Fitting an antibody to a carrier domain

A site that mixes greasy helix faces with polar loops asks two things of a binder: it must cover hydrophobic side chains, and it must offer partners to the charges and backbone groups it shields from water. That was the problem for an antibody Fv against a carrier domain-containing protein from Pseudomonadota.

The target sequence, possibly one domain of the protein: MGDTEISLATLWAELLNVDRVGRHDHFFELGGHSLLAVSLIGRLRQEGIDANVKALFEQPTLWEYAEITERMEMVL

The starting Fv: VH: QVQLQETGGGLVQPGASMKLSCKASGFSVSEHMMYWVRQRPGQGLEWVAWITGKYAITDYNDKVKGRATITRDTSSNTAYLQMSSLTSEDTAVYYCARGPLMLEYWGQGTTVTVSS VL: DIVLTQTPLTLPVSPGQRATISCRASQSLLVEDISMLQWYQQKPGQPPKLLVYWADELESGVPARFSGSGSGTDFTLTIHPVEPEDFATYFCQQSLFTGPTFGGGTKLEIK

Co-folded model of the target and the binder:
Amino acid sequence: MGDTEISLATLWAELLNVDRVGRHDHFFELGGHSLLAVSLIGRLRQEGIDANVKALFEQPTLWEYAEITERMEMVL
Amino acid sequence: QVQLQETGGGLVQPGASMKLSCKASGFSVSEHMMYWVRQRPGQGLEWVAWITGKYAITDYNDKVKGRATITRDTSSNTAYLQMSSLTSEDTAVYYCARGPLMLEYWGQGTTVTVSS
Amino acid sequence: DIVLTQTPLTLPVSPGQRATISCRASQSLLVEDISMLQWYQQKPGQPPKLLVYWADELESGVPARFSGSGSGTDFTLTIHPVEPEDFATYFCQQSLFTGPTFGGGTKLEIK
Repeated sequence: MGDTEISLATLWAELLNVDRVGRHDHFFELGGHSLLAVSLIGRLRQEGIDANVKALFEQPTLWEYAEITERMEMVL
Repeated sequence: QVQLQETGGGLVQPGASMKLSCKASGFSVSEHMMYWVRQRPGQGLEWVAWITGKYAITDYNDKVKGRATITRDTSSNTAYLQMSSLTSEDTAVYYCARGPLMLEYWGQGTTVTVSS
Repeated sequence: DIVLTQTPLTLPVSPGQRATISCRASQSLLVEDISMLQWYQQKPGQPPKLLVYWADELESGVPARFSGSGSGTDFTLTIHPVEPEDFATYFCQQSLFTGPTFGGGTKLEIK
């Protein structure tokens, strides 16, 4: 869990314009759309994370996507 | 098993209001995006509104903004569409559907006829 | 708004033949390697039924004679062989933006 999930929750809340995002929340069920997904990936790539949009479509809940994001950091 | 059932259609006068209901079963409206999509006679599909499950965030087609309201009631597991100032251009079959993004589940529709 | 233009408006075919339906988007629907376009079938008096998502992914339970192809702005739904139960109207739909828009429809008619 840790810092990755918290950082992603903050970023998702900003992009989705909601007050907070819980660990079981689904990006697209909160009103996310494909261009917001691109914005999220761009923000993560600016931080050196090799993220992609397909992973978000396949694992769209916060905790699942945070777990994938942590793996991409470890591979680098 | 996911099911959606629309009610509340019928004949209405121009300038009147309507309220349509979409009863959901097999899932909670508090967890999934709900959509209203309409189809005018002999024409294609037109999105009307959506509402998110958790935070009830809404959006509307510009053609109905200001006179349409989408809501959901978690205790009855029902989504609603209210529209005012109805005209003949609002005559359509109204469907509710479950998102997000792609509409996998649809109700059977309820017909609204606005006549003079 | 994203405009989806379908051609032809009406497509007469005989059972056993190939039907090819086109949808053209006013702007690219591509997000990396995924195109945000769906296809639906609608029979008279019934709601639409999802057939294909992301341009080429077949929805569960849809027969293999249906296939989607294309990317970006130009998309095709192909039915072969056409079966008697396939005579219906077909719509494309974009999911790039929050308010979905639909094509005007293509009516597949028996020849």

Every structure and binding outcome here was computed, with nothing measured. Binder residues carry HC (heavy chain) or LC (light chain), numbered sequentially along each chain, and all other residues are the target's. A script chose the changes, and each candidate was built on and compared with the reference, the best design so far.

1. G to E at HC position 99, in CDR-H3, ranked far worse. The glycine had only grazed target E29, and the candidate could not be placed reliably. Crowding and repulsion between the glutamates are plausible causes.

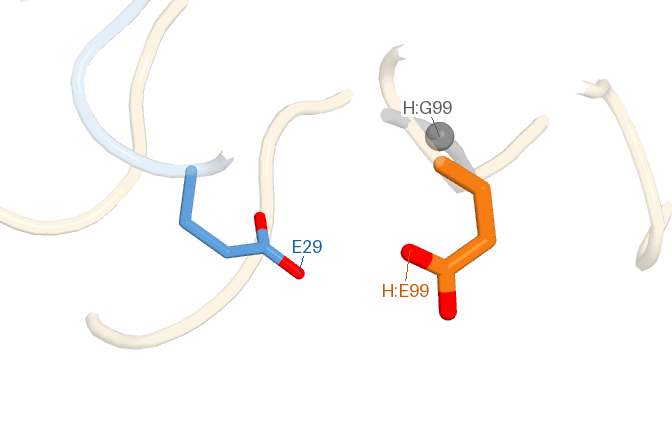
G to E at HC position 99 is overlaid on the earlier pose near E29, with the old side chain gray, the new one orange and the target blue. Dashes in these pictures mark polar contacts in a single prediction; the discussion ignores those that don't recur across predictions.

2. L to P at LC position 96, in CDR-L3, was predicted to be damaging. Leucine had rested against L35, whereas proline only skimmed H33, S34 and L35, and LC M36 lost contact with S34. Proline's rigid backbone may have suited this loop poorly.

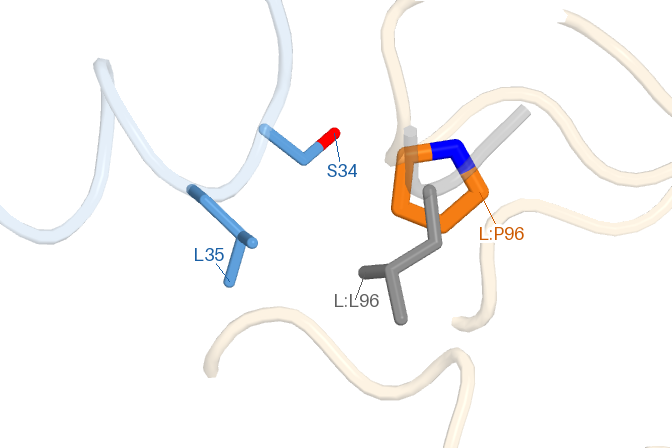
L to P at LC position 96 is shown beside target S34 and L35.

3. With H to Y at HC position 32, in CDR-H1, the candidate ranked worse. Histidine had lain against E29 and hydrogen-bonded to it. Tyrosine gave no dependable binding geometry, perhaps because its longer side chain could not reproduce that bond.

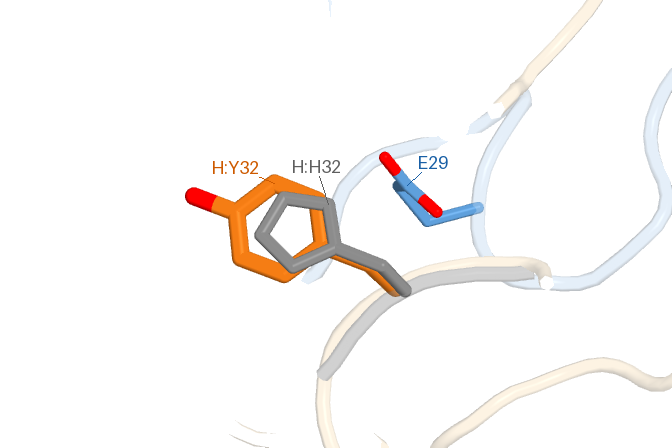
H to Y at HC position 32 appears with target E29.

4. L to N at LC position 96 was predicted to be tolerated, ranking about level, and the reference stayed. Asparagine gave up packing against L35, and LC M36 again left S34, but the new amide hydrogen-bonded to S34. That bond may have supplied compensation that proline could not.

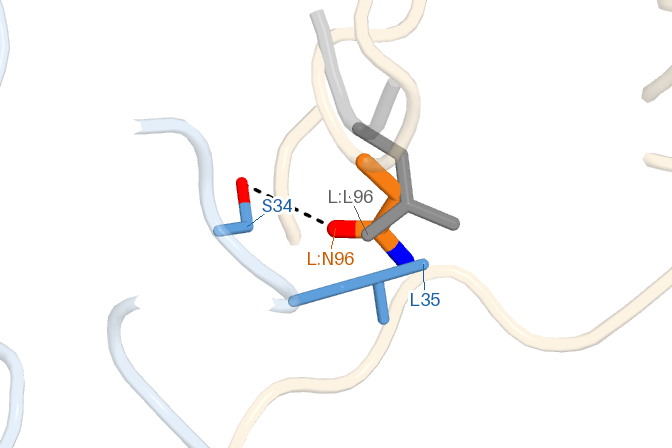
L to N at LC position 96 is drawn with target S34 and L35.

5. G to A at HC position 53, in CDR-H2, ranked better and became the reference. Glycine had hardly reached E29, while alanine nestled against it and formed a backbone-to-backbone hydrogen bond. The methyl group may have steadied the loop, outweighing lost packing of HC M33 on E29 and HC Y55 on L30.

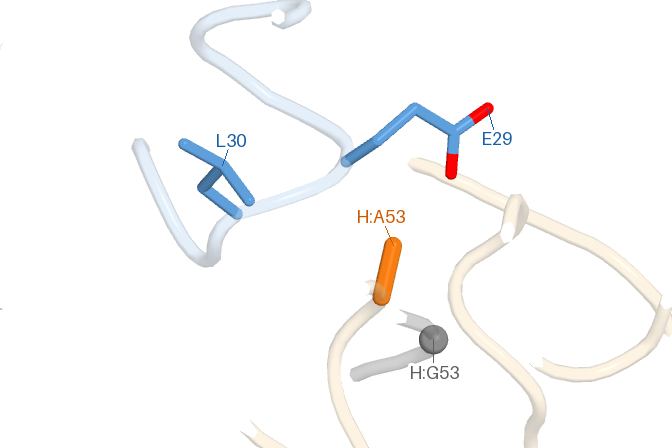
G to A at HC position 53 is shown near target E29 and L30.

6. Changing H to Q at HC position 32 was predicted to be damaging. Glutamine still touched E29 but lost the hydrogen bond. Together with the tyrosine result, this suggested that histidine's particular geometry mattered.

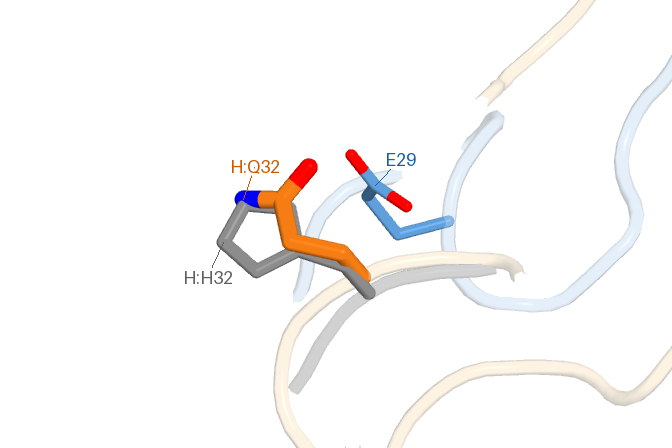
H to Q at HC position 32 appears beside target E29.

7. K to L at HC position 54, in CDR-H2, ranked worse. Lysine had contacted D25 and L30 and formed a salt bridge with D25, while leucine kept only L30. Losing the charge pair probably cost more than was gained by HC H-bonding neighbour Y55 reaching L30 and LC L96 reaching L35.

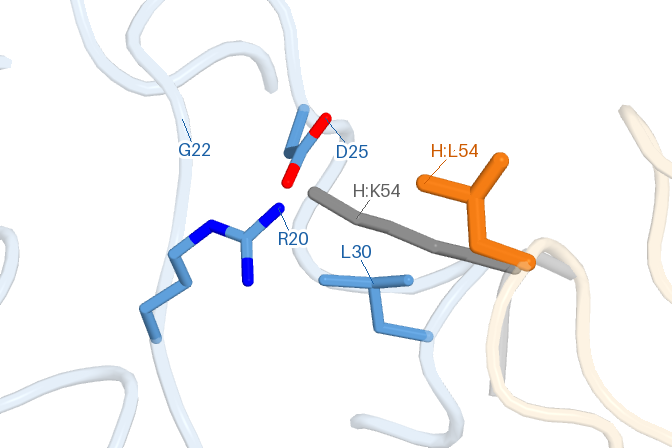
K to L at HC position 54 is drawn among target R20, G22, D25 and L30.

8. Pairing L to V at HC position 101 (CDR-H3) with E to Y at LC position 32 (CDR-L1) ranked far worse. The shorter valine held F28 but lost F57. Tyrosine lay against V38, I41, R45 and V53, giving up glutamate's salt bridge to R45 and hydrogen bond to the V53 backbone. Either change, or both, could have been responsible.

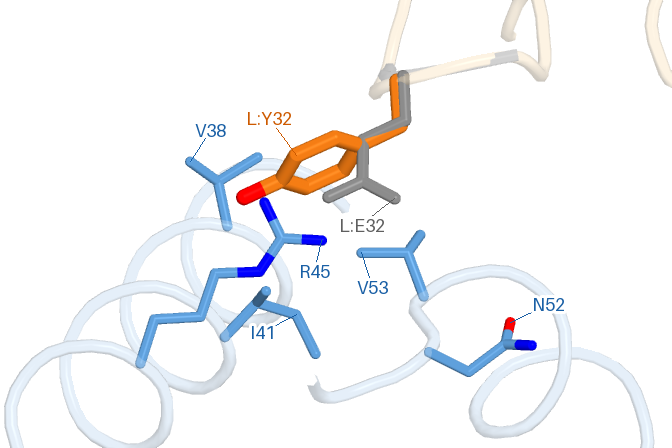
E to Y at LC position 32 is shown with target V38, I41, R45, N52 and V53.

9. Y to H at HC position 55, in CDR-H2, was predicted to be advantageous and was carried forward. Histidine preserved the contact with V18 and the hydrogen bond to the R20 backbone, and it also reached L30. The smaller ring apparently fitted better while remaining a polar partner.

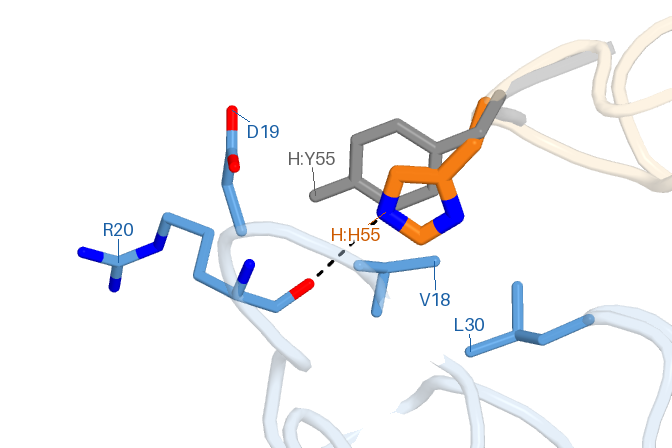
Y to H at HC position 55 appears with target V18, D19, R20 and L30.

10. A candidate combining H to Y at HC position 55, P to I at HC position 100 (CDR-H3) and V to I at LC position 31 (CDR-L1) ranked worse. Tyrosine matched histidine's contacts, HC I100 added H26 to F28 and E29, and LC I31 added S34 and V38 to V53. These richer contacts did not explain the decline, although restoring tyrosine undid an earlier gain.

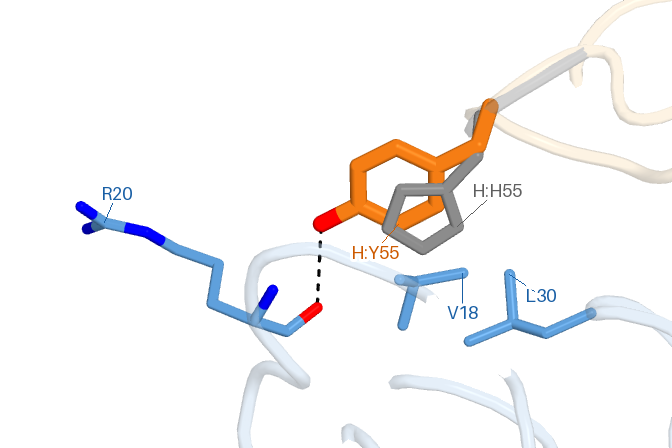
H to Y at HC position 55 is drawn beside target V18, R20 and L30.

11. E to S at LC position 32 ranked about the same, leaving the reference in place. Serine still touched V53 but lost both the bond to its backbone and the R45 salt bridge, and LC V31 slipped off V53. Those interactions therefore seemed dispensable here.

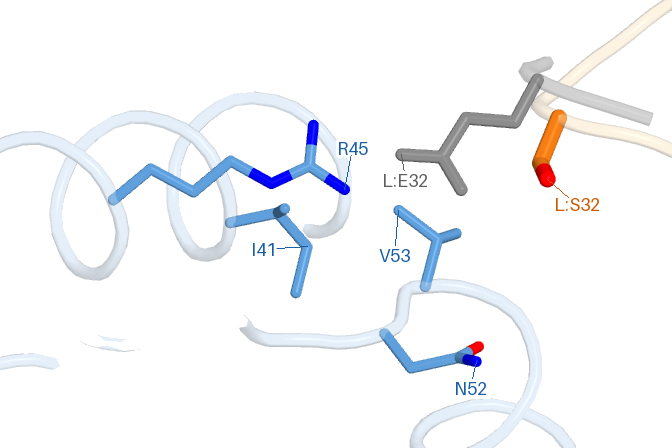
E to S at LC position 32 is shown near target I41, R45, N52 and V53.

12. Together, P to I at HC position 100 and E to Q at LC position 32 were predicted to be damaging. Isoleucine again added H26, while glutamine lost the R45 salt bridge, kept the V53 interactions and touched N52. Since serine had managed without that bridge, losing the loop-stiffening proline was the likelier cause, though it was never tested alone.

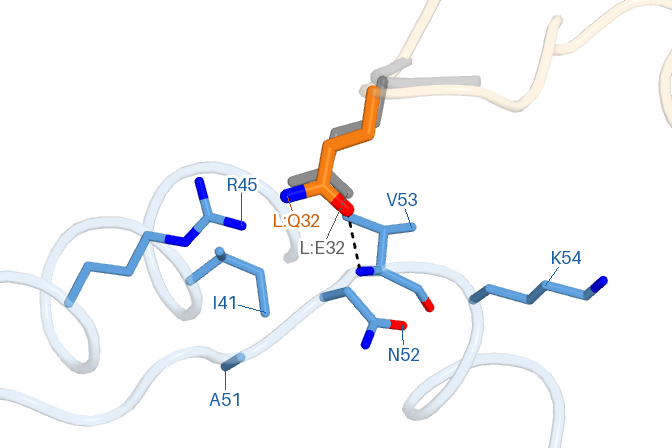
E to Q at LC position 32 appears with target residues including R45, N52 and V53.

13. A to P at HC position 53 ranked far worse. Proline stayed against E29 but lost the backbone hydrogen bond, probably because it has no amide hydrogen to donate. Elsewhere, HC M33 shifted its packing from G31 to E29, HC H55 lost L30, and HC L101 lost H33.

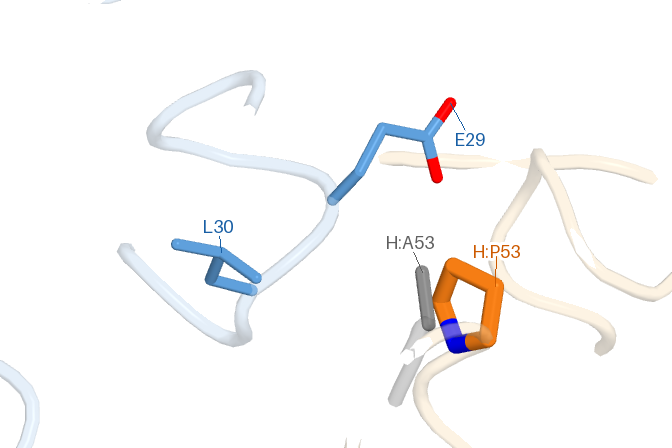
A to P at HC position 53 is drawn with target E29 and L30.

14. H to L at HC position 55 was predicted to be severely damaging. Leucine retained V18 but lost L30 and the bond to the R20 backbone, while packing of HC K54 on D25 and HC L101 on H33 also disappeared. The position seemed to need a hydrogen-bonding ring, which both histidine and tyrosine had offered.

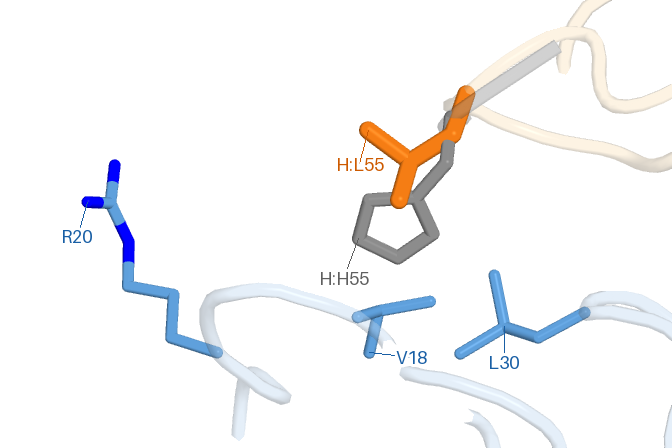
H to L at HC position 55 is shown beside target V18, R20 and L30.

15. With I to K at HC position 57 (CDR-H2) and T to N at LC position 98 (CDR-L3), the candidate ranked better and became the reference. Where isoleucine had only brushed the target, lysine hydrogen-bonded to the backbones of L16 and N17. Asparagine kept threonine's contact with H33 and added a bond to the G31 backbone. Both plausibly satisfied exposed carbonyls, but their contributions were not separated.

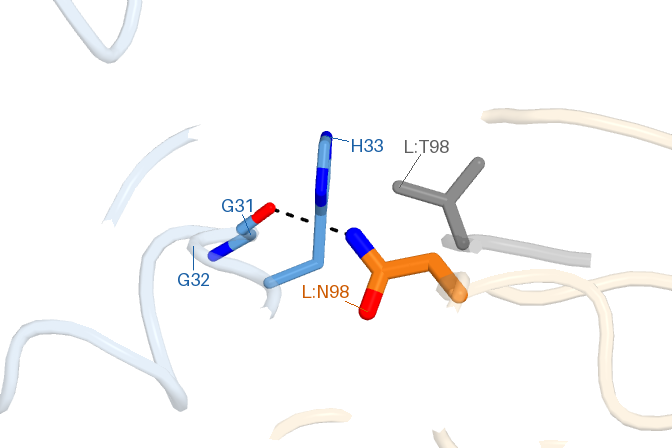
T to N at LC position 98 appears with target G31, G32 and H33.

16. V to I at LC position 31, M to N at LC position 36 and F to N at LC position 97 were jointly predicted to be advantageous, and were kept. In CDR-L1, isoleucine extended from V53 to S34 and V38, and LC N36 exchanged methionine's F57 contact for a hydrogen bond to S34. In CDR-L3, LC N97 largely released L35, while LC L96 gained a backbone-to-backbone bond with it. LC D33 formed a salt bridge with target K54, and LC E32 lost its bridge to R45. No single change could claim the gain.

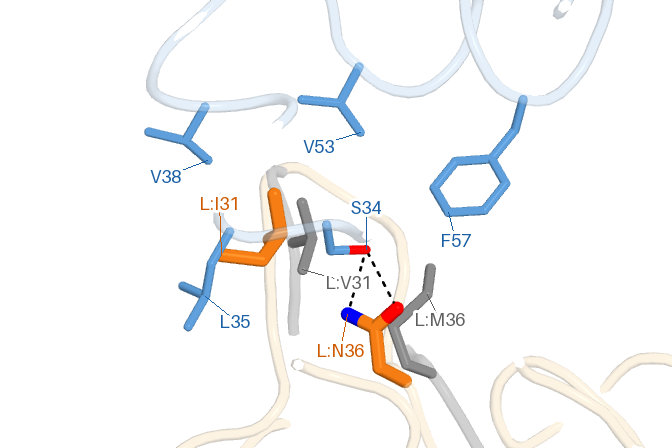
V to I at LC position 31 and M to N at LC position 36 are drawn with target S34, L35, V38, V53 and F57.

Candidate 16 was the best overall, ranking far better than the start with a confidently predicted interface. It carried HC A53, HC H55 and HC K57, along with LC I31, LC N36, LC N97 and LC N98.

Its sequence: VH: QVQLQETGGGLVQPGASMKLSCKASGFSVSEHMMYWVRQRPGQGLEWVAWITAKHAKTDYNDKVKGRATITRDTSSNTAYLQMSSLTSEDTAVYYCARGPLMLEYWGQGTTVTVSS VL: DIVLTQTPLTLPVSPGQRATISCRASQSLLIEDISNLQWYQQKPGQPPKLLVYWADELESGVPARFSGSGSGTDFTLTIHPVEPEDFATYFCQQSLNNGPTFGGGTKLEIK

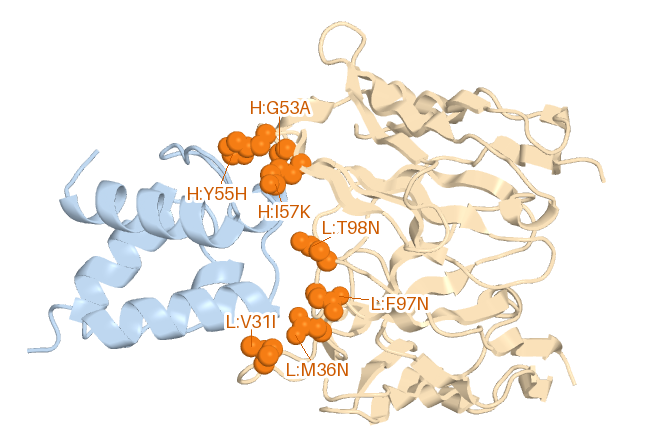
The whole final complex shows the target in pale blue, the binder in pale orange and side chains that differ from the start as orange spheres.

For this target, the predictions favored a precise polar grip on E29, using histidine at HC position 32, the backbone of HC M33 and a small alanine at HC position 53. Nearby, they preferred lysine at HC position 54 to pair with D25, and a compact hydrogen-bonding ring at HC position 55 for V18, L30 and the R20 backbone. Hydrogen-bond donors at HC position 57 and LC positions 36 and 98 were favored too, though only tested in combinations.

The best model covered the hydrophobic patch of F28, V38, V53 and F57 with HC P100, HC L101, LC I31, LC I34 and LC W54, while the salt bridge to R45 appeared optional. The predictions argued against glutamate at HC position 99, proline at HC position 53 or LC position 96, and leucine at HC positions 54 or 55, and less certainly against replacing HC P100 or HC L101. Overall, they favored keeping the hydrophobic patch covered while adding hydrogen bonds to the target's backbone.